# Designing a nanobody against the helical surface of VapC2

This site on ribonuclease VapC2 from *Rickettsia felis* poses a mixed chemical problem. Its largely helical surface sets leucines and isoleucines among charged and polar side chains, so a binder must cover greasy patches without leaving buried polar groups unpaired.

Target sequence: MIYMLDTNICVYAINKHPDSYYNNLELLAKNNTIAISSIVLAELQYGVSKSKKKEQNQSKLDIFLSRLEIIDFSAKCTFYYGELRTELEQKGLIIGNNDLLIASHAIAENATLVTNNIKEFKRIPNLILENWDK

Starting nanobody (VHH): QVQLQESGGGLVQPGGSLRLSCAASGFISDDDVMSWVRQAPGEGREWVSSILQKVGLTYYADSVKGRFTIARDNVKNTLYLLMDSLKSDDTAVYYCARRSSVTGKRSWGQGTQVTVSS

Predicted complex (target, then binder):
Amino acid sequence: MIYMLDTNICVYAINKHPDSYYNNLELLAKNNTIAISSIVLAELQYGVSKSKKKEQNQSKLDIFLSRLEIIDFSAKCTFYYGELRTELEQKGLIIGNNDLLIASHAIAENATLVTNNIKEFKRIPNLILENWDK
Amino acid sequence: QVQLQESGGGLVQPGGSLRLSCAASGFISDDDVMSWVRQAPGEGREWVSSILQKVGLTYYADSVKGRFTIARDNVKNTLYLLMDSLKSDDTAVYYCARRSSVTGKRSWGQGTQVTVSS
């Protein structure tokens, strides 16, 4: 099974606050692939670039990334993005652009999206979610 | 293009020790992250340890912390994993991995088998 982490989950795991995110990562990795979209990586890299401690935060990010796979948002993902965006617009639902890309990527990979932002993502049809907040 | 080759695996008794080596051919930047990852039969890949040479940071999975030590020899272009107090749960193929700081792509070695059995 492929588990794709959203950006906030990654931040909690990197900072170990709370420790449960780090522990959940270790448990799932024994029998599953843990990954992030390159879209999530772009958001994490932006966080490093805007931070006061760029070198320290880059090192923390690089070590965290060594624990998981990075899956490029490829051309095949664009079909799912187009279908999803069209369906949500027809329902009058507004979702952030990066969140829509991340969700489309998880659907294209047949992955479970790990997120605490259930309110935003549950509006997306055919997206399998896991919440680590509990 | 970097090629990685592991060695040093084998059969050991519980409580034993092994040292794994990973020889790299080609340039490895100090900004690259080098890692050990293992895969037990019928399981996914499990991250074991990483080293970021640029700042001397090492990280370990909780399951191996205090028992395993990762080290990098830049002169020999070799990554090591010193494994002490081995348990049956440590039985796996151990892979050396590199993530390029430039491209973000990961390179893998062929793996070396570690078997902990009495």

All structures and binding outcomes here come from computation, not measurement. Numbering runs sequentially along each chain rather than by an antibody scheme. Edits are always to the binder, and each trial starts from the best design so far, called the template.

## 1. Ser100 to Asp, Val102 to Arg, Arg106 to Leu

The binder with these CDR3 edits is predicted to fall far short of the template. Arg106 hydrogen-bonds to the backbone of target Leu65, Ser66 and Leu68 and pairs with target Glu69. Leucine's side chain can do neither, and no reliable pose emerges. The other two positions have no steady contacts to lose, making Arg106 the main suspect.

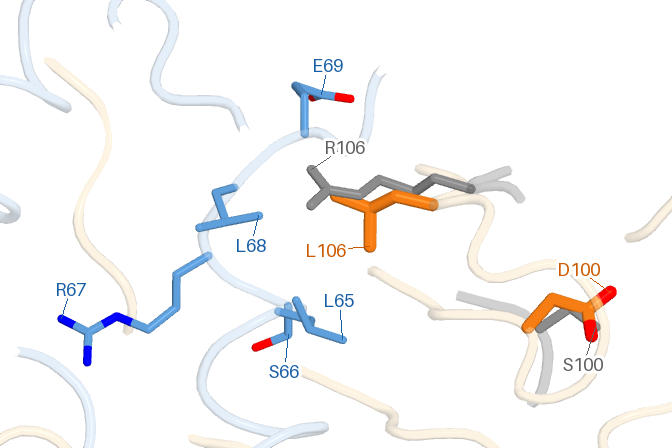
Arg106 to Leu and Ser100 to Asp near target Leu65 through Glu69, with old side chains gray, new ones orange and target residues blue. Each close-up shows one of several predicted models, with close polar atoms joined by dashes; the text goes by what most predictions agree on, which may be fewer bonds.

## 2. Arg99 to Ile, Arg106 to Leu

This pair sharply weakens predicted affinity. In CDR3, Arg99 hydrogen-bonds to the backbone of target Leu65 and Leu68 and rests against target Ile70. Removing both arginines strips away donors for that backbone, plausibly why the binder cannot be placed with confidence.

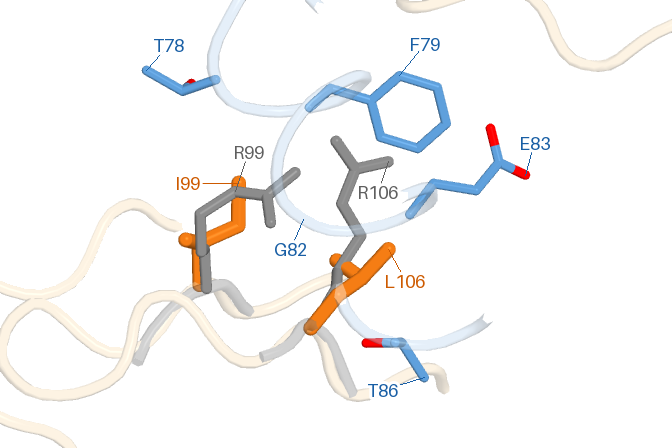
Arg106 to Leu and Arg99 to Ile, with the old binder overlaid on the new pose near target Phe79, Glu83 and Thr86.

## 3. Lys54 to Tyr, Val55 to Ser

The computed binding outlook is positive, and this becomes the template. Both original CDR2 residues only graze the target. Tyr54 now hydrogen-bonds to target Asp62, while Ser55 brushes target Ser59. The new bond may explain the gain, though neither edit is tested alone.

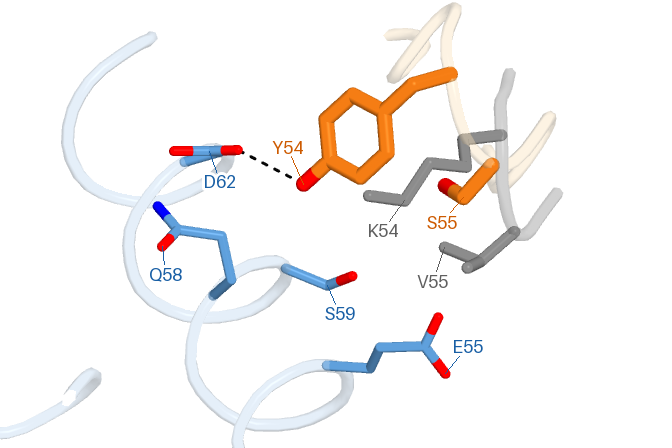
Lys54 to Tyr and Val55 to Ser beside target Glu55, Ser59 and Asp62.

## 4. Lys105 to Gln, Arg106 to Lys

Next to the template, this variant is predicted to bind far worse, and its pose is uncertain. Lys105 has no steady contact to lose. Lysine at 106 keeps the charge but lacks arginine's broad array of donors, suggesting that charge alone is not enough here.

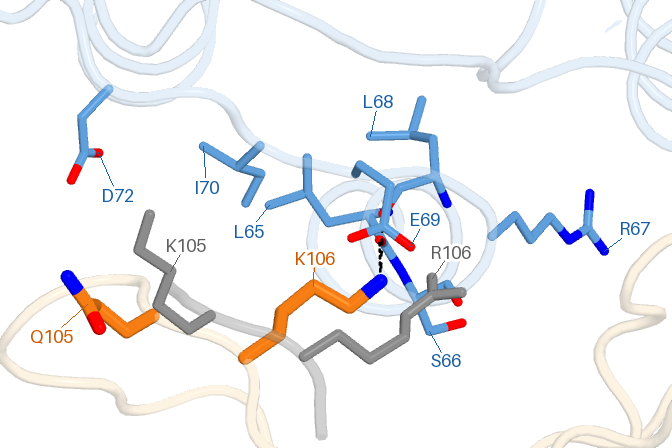
Arg106 to Lys and Lys105 to Gln near target Ser66, Leu68, Glu69 and Asp72.

## 5. Leu52 to Thr, Tyr59 to Leu

The binder with these CDR2 edits roughly matches the template in predicted binding and is not kept. Thr52 hydrogen-bonds to target Ser59, where leucine only packed, and binder Leu59 covers target Ile63 as tyrosine did. Smaller side chains seem tolerable when that helix stays covered.

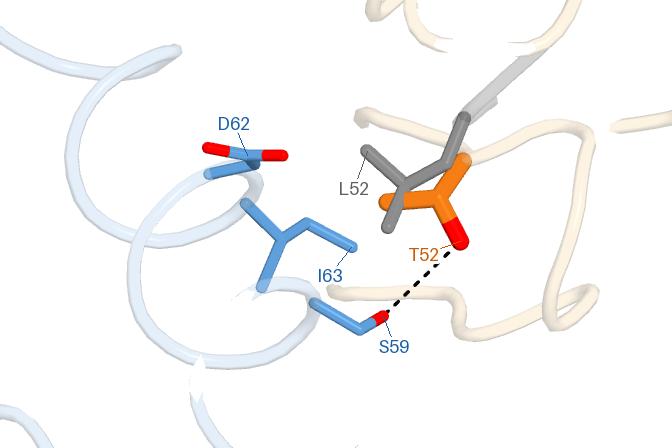
Leu52 to Thr beside target Ser59, Asp62 and Ile63.

## 6. Tyr54 to Lys, Ser55 to Thr, Arg106 to Leu

These edits greatly reduce modelled affinity and leave no dependable pose. They remove both Tyr54's bond to target Asp62 and Arg106's hold on the target backbone and Glu69. Those losses probably matter more than the change to Ser55, which makes only a glancing contact.

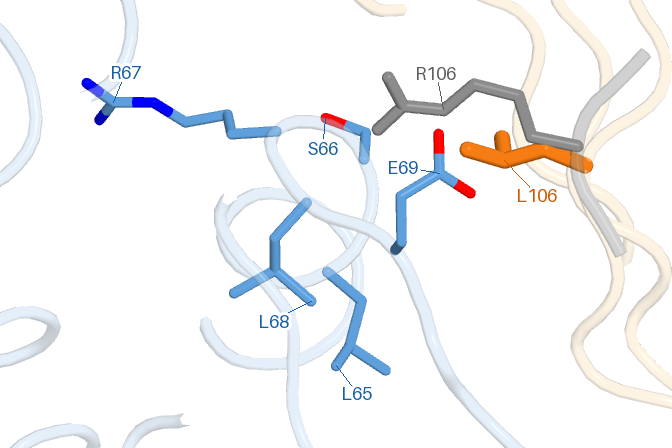
Arg106 to Leu near target Leu65 through Glu69.

## 7. Ser50 to Leu, Leu52 to Asn, Tyr59 to Phe

The predicted outlook is strongly negative, with no trustworthy pose. In CDR2, Leu50 cannot replace serine's hydrogen bond to target Ser66 and may crowd it. Asn52 puts a polar amide where leucine lay against target Ser59 and Asp62. Phe59 keeps a ring like the one covering target Ile63, but the effects cannot be separated.

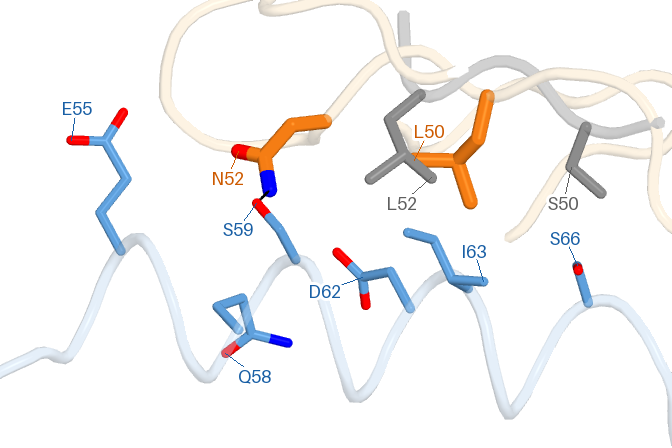
Leu52 to Asn and Ser50 to Leu near target Ser59, Asp62, Ile63 and Ser66.

## 8. Ser35 to His, Tyr59 to Trp

Compared with the template, this variant is expected to bind far worse. Ser35 in CDR1 skims target Ser66, and binder Tyr59 lies against target Ile63. Both replacements are bulkier, so crowding is possible, but the pose is too uncertain to confirm it.

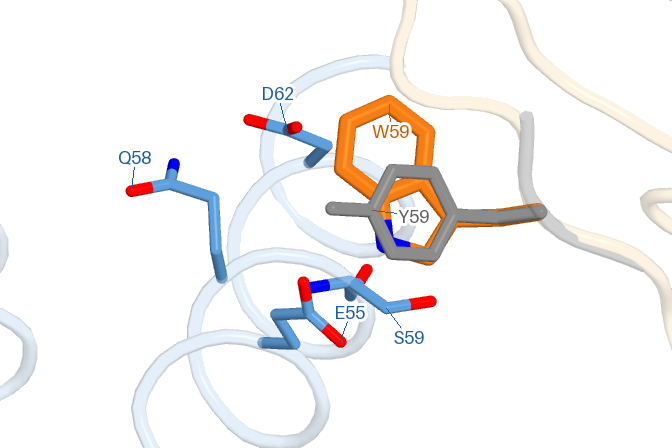
Tyr59 to Trp, with the old binder overlaid on the new pose near target Glu55, Gln58, Ser59 and Asp62.

## 9. Tyr54 to Lys, Arg106 to Leu

The binder with this pair is predicted to underperform the template and has no well-defined pose. It gives up the same hydrogen bonds and salt bridge as in trial 6, and keeping Ser55 does not make up for them.

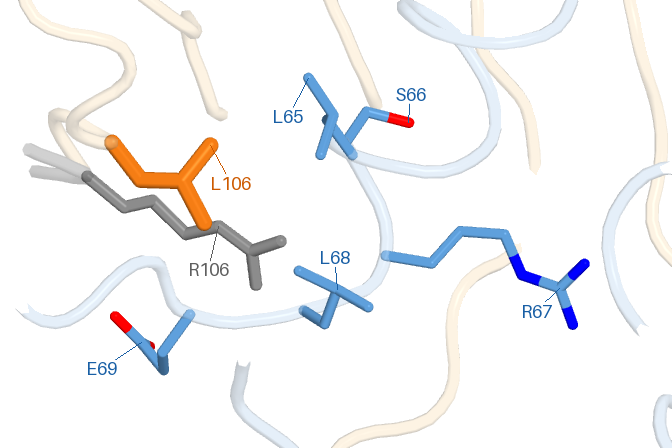
Arg106 to Leu beside target Ser66, Leu68 and Glu69.

## 10. Val102 to Lys, Gly104 to Tyr

These CDR3 edits improve predicted affinity and are carried forward. Glycine scarcely reaches target Ile70, whereas Tyr104 packs against target Leu41, Leu65 and Ile70 and hydrogen-bonds to target Gln45, Gln58 and Asp62. A ring with a polar tip seems well suited to this greasy patch and its polar rim. Lys102 makes no steady contact, though it may contribute indirectly.

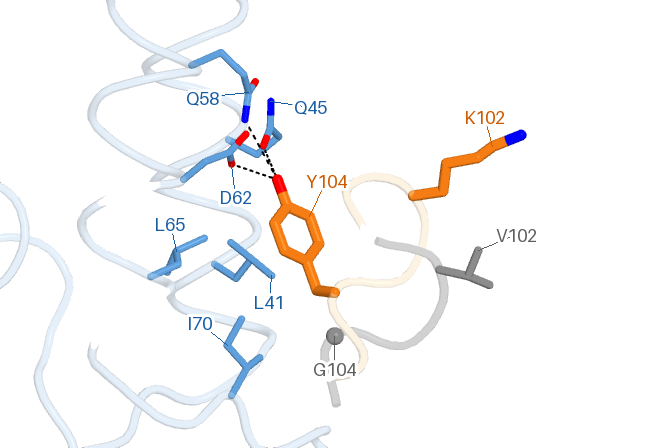
Gly104 to Tyr and Val102 to Lys with target Leu41, Gln45, Gln58, Asp62, Leu65 and Ile70.

## 11. Val33 to Gly, Tyr104 to His

The modelled outlook is slightly negative. Gly33 in CDR1 loses valine's packing against target Asp62 and Ser66. His104 still meets target Leu41 and Ile70 but loses target Leu65 and tyrosine's hydrogen bonds. The pose shifts, and new bonds from framework Arg45 may cushion the loss.

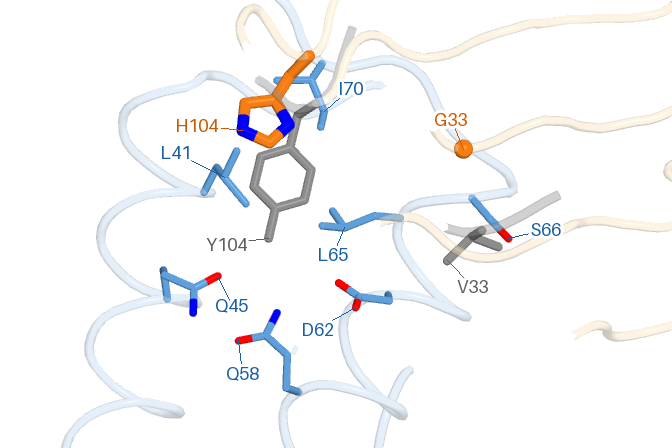
Tyr104 to His and Val33 to Gly near target Leu41, Asp62, Ser66 and Ile70.

## 12. Arg99 to Tyr, Arg106 to Tyr

Against the template, this variant's computed binding is far worse. Tyr106 still hydrogen-bonds to the target backbone but loses the salt bridge to target Glu69. Tyr99 trades backbone bonds for packing against target Leu65 and Ser66. Bonds from binder Ser50 to target Ser66 and binder Tyr104 to target Gln45 also vanish, so the paired rings may disturb their neighbours.

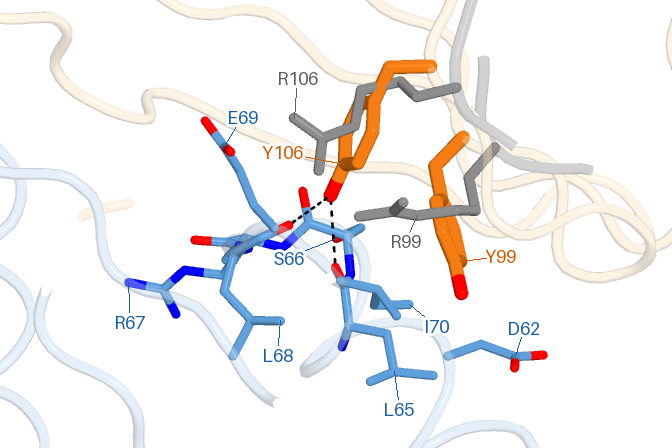
Arg106 to Tyr and Arg99 to Tyr beside target Leu65 through Ile70.

## 13. Gly56 to Glu, Thr58 to Ile

The binder with these CDR2 edits is predicted to outbind the template and replaces it. Neither position steadily touches the target before or after, so direct contacts do not explain the gain. The loop may settle differently, since binder Ser55 now hydrogen-bonds to target Ser59 and binder Leu57 packs against that same serine.

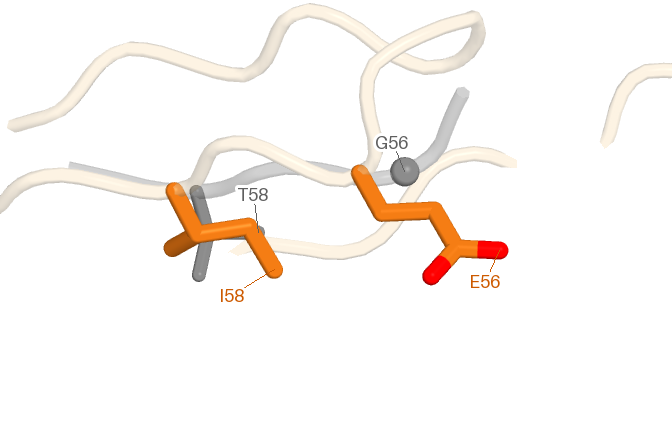
Gly56 to Glu and Thr58 to Ile, with no target residue close enough to draw.

## 14. Ser35 to Gln, Arg99 to Met

This pair leaves predicted affinity about as it is, so the template stays. Gln35 reaches the backbone of target Ser66 with a hydrogen bond. Met99 exchanges arginine's backbone bonds for packing against target Asp62, Leu65 and Ser66. Gains and losses appear to balance.

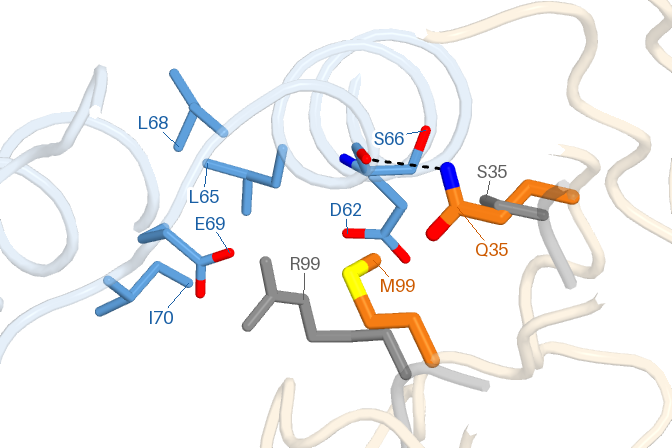
Arg99 to Met and Ser35 to Gln near target Asp62, Leu65 and Ser66.

## 15. Arg99 to Trp, Tyr104 to Arg, Arg106 to Thr

The computed outlook is slightly positive, and all three edits are kept. Trp99 lies across target Asp62, Leu65 and Ser66. Arg104 retains the hydrophobic patch and the bond to target Gln45, while Thr106 only grazes target Ser66. Unlike in earlier trials, losing Arg106 is tolerated, perhaps because tryptophan's broad packing substitutes for the arginines' backbone bonds.

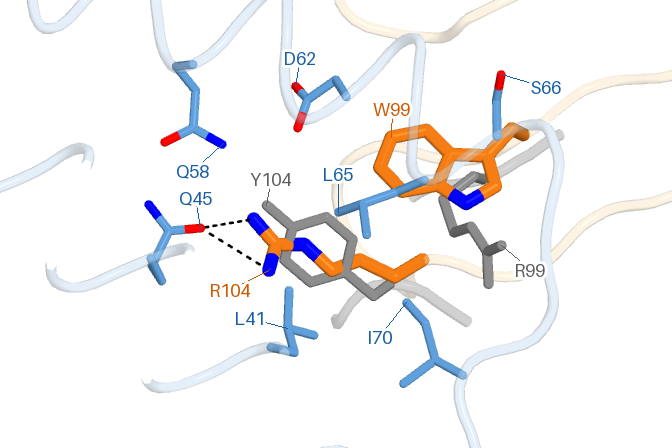
Tyr104 to Arg and Arg99 to Trp with target Leu41, Gln45, Asp62, Leu65, Ser66 and Ile70.

## 16. Tyr54 to Arg, Trp99 to Leu

Next to the template, this variant is modelled to bind worse. Tyr54's packing and hydrogen bond, by now with target Glu55, disappear, and the smaller Leu99 no longer covers target Asp62. Binder Arg54 and Arg104 both form salt bridges with that aspartate, but these apparently fail to compensate.

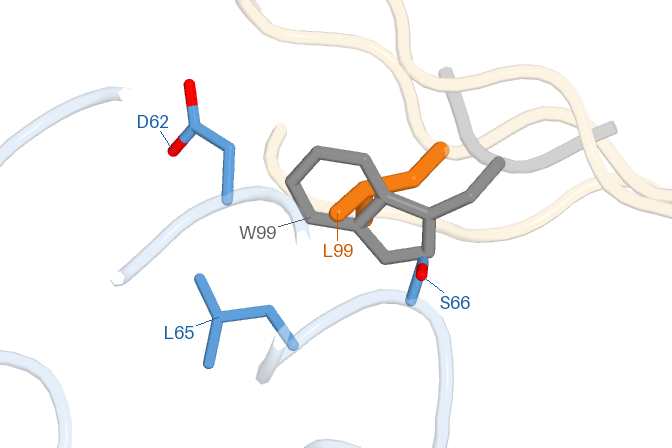
Trp99 to Leu beside target Asp62, Leu65 and Ser66.

## 17. Ser55 to Asp, Trp99 to Arg

The binder with these edits is predicted to trail the template by a wide margin. Arg99 recovers its bonds to the target backbone but forfeits tryptophan's packing. Asp55 loses the bond to target Ser59, and its charge may be unwelcome beside a helix bearing target Glu55 and Asp62.

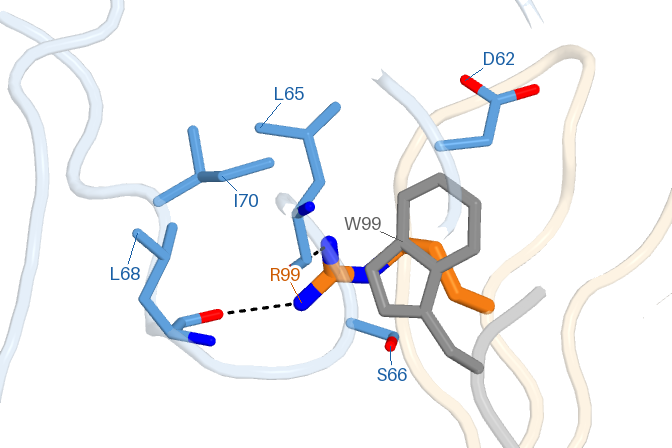
Trp99 to Arg near target Asp62, Leu65, Ser66 and Leu68.

## 18. Tyr54 to Lys, Ser55 to Asp, Trp99 to Arg

These edits weaken predicted affinity and are dropped. Tryptophan's packing goes again, along with Tyr54's contact with target Glu55. The setback is milder than in trial 17, possibly because Lys54 offsets the charge of binder Asp55, which here bonds to target Ser59.

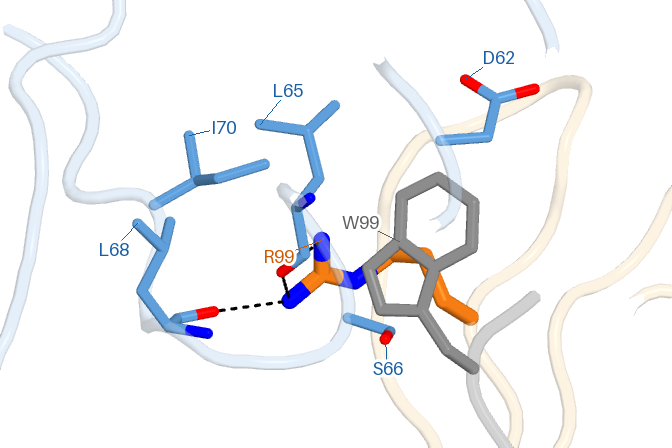
Trp99 to Arg beside target Leu65, Leu68 and Ile70.

## What this target wants

The best design comes from trial 15. It has a confidently modelled interface and is predicted to bind far better than the start. It carries Tyr54, Ser55, Glu56 and Ile58 in CDR2, and Trp99, Lys102, Arg104 and Thr106 in CDR3.

Final sequence: QVQLQESGGGLVQPGGSLRLSCAASGFISDDDVMSWVRQAPGEGREWVSSILQYSELIYYADSVKGRFTIARDNVKNTLYLLMDSLKSDDTAVYYCARWSSKTRKTSWGQGTQVTVSS

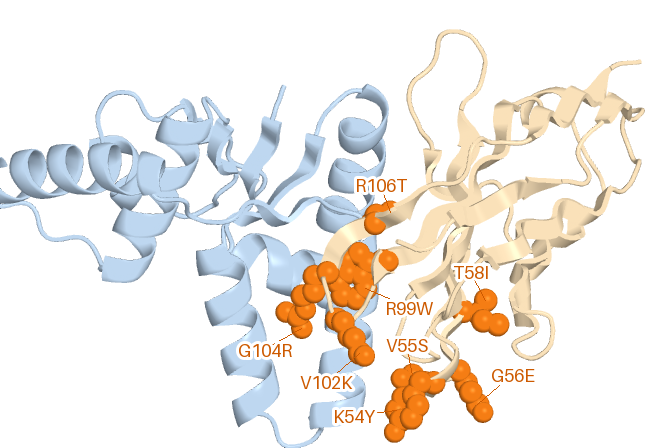
The whole final complex, with the target pale blue, the binder pale orange and side chains that differ from the start as orange spheres.

Because edits come in groups, single-position preferences are inferences. The predictions favor a large, polar-tipped residue at binder position 104, tyrosine or arginine, that covers target Leu41, Leu65 and Ile70 and bonds to target Gln45. Around target Leu65 and Ser66, they favor either backbone bonds from binder Arg106 or broad packing from Trp99 alongside Arg104 and Thr106.

In CDR2, they favor hydroxyl-bearing Tyr54 and Ser55, with Glu56 and Ile58 as possible indirect support. Binder Val33, Leu52, Leu57 and Tyr59 supply packing along the target helix, while framework Trp47 meets target Arg67, and framework Arg45 and Glu46 meet target Lys30.

They disfavor combinations that add bulk at binder positions 50 or 59, put aspartate at 55, or remove Arg106 without compensating changes in CDR3. Trading established aromatic packing for extra salt bridges also looks like a poor bargain here.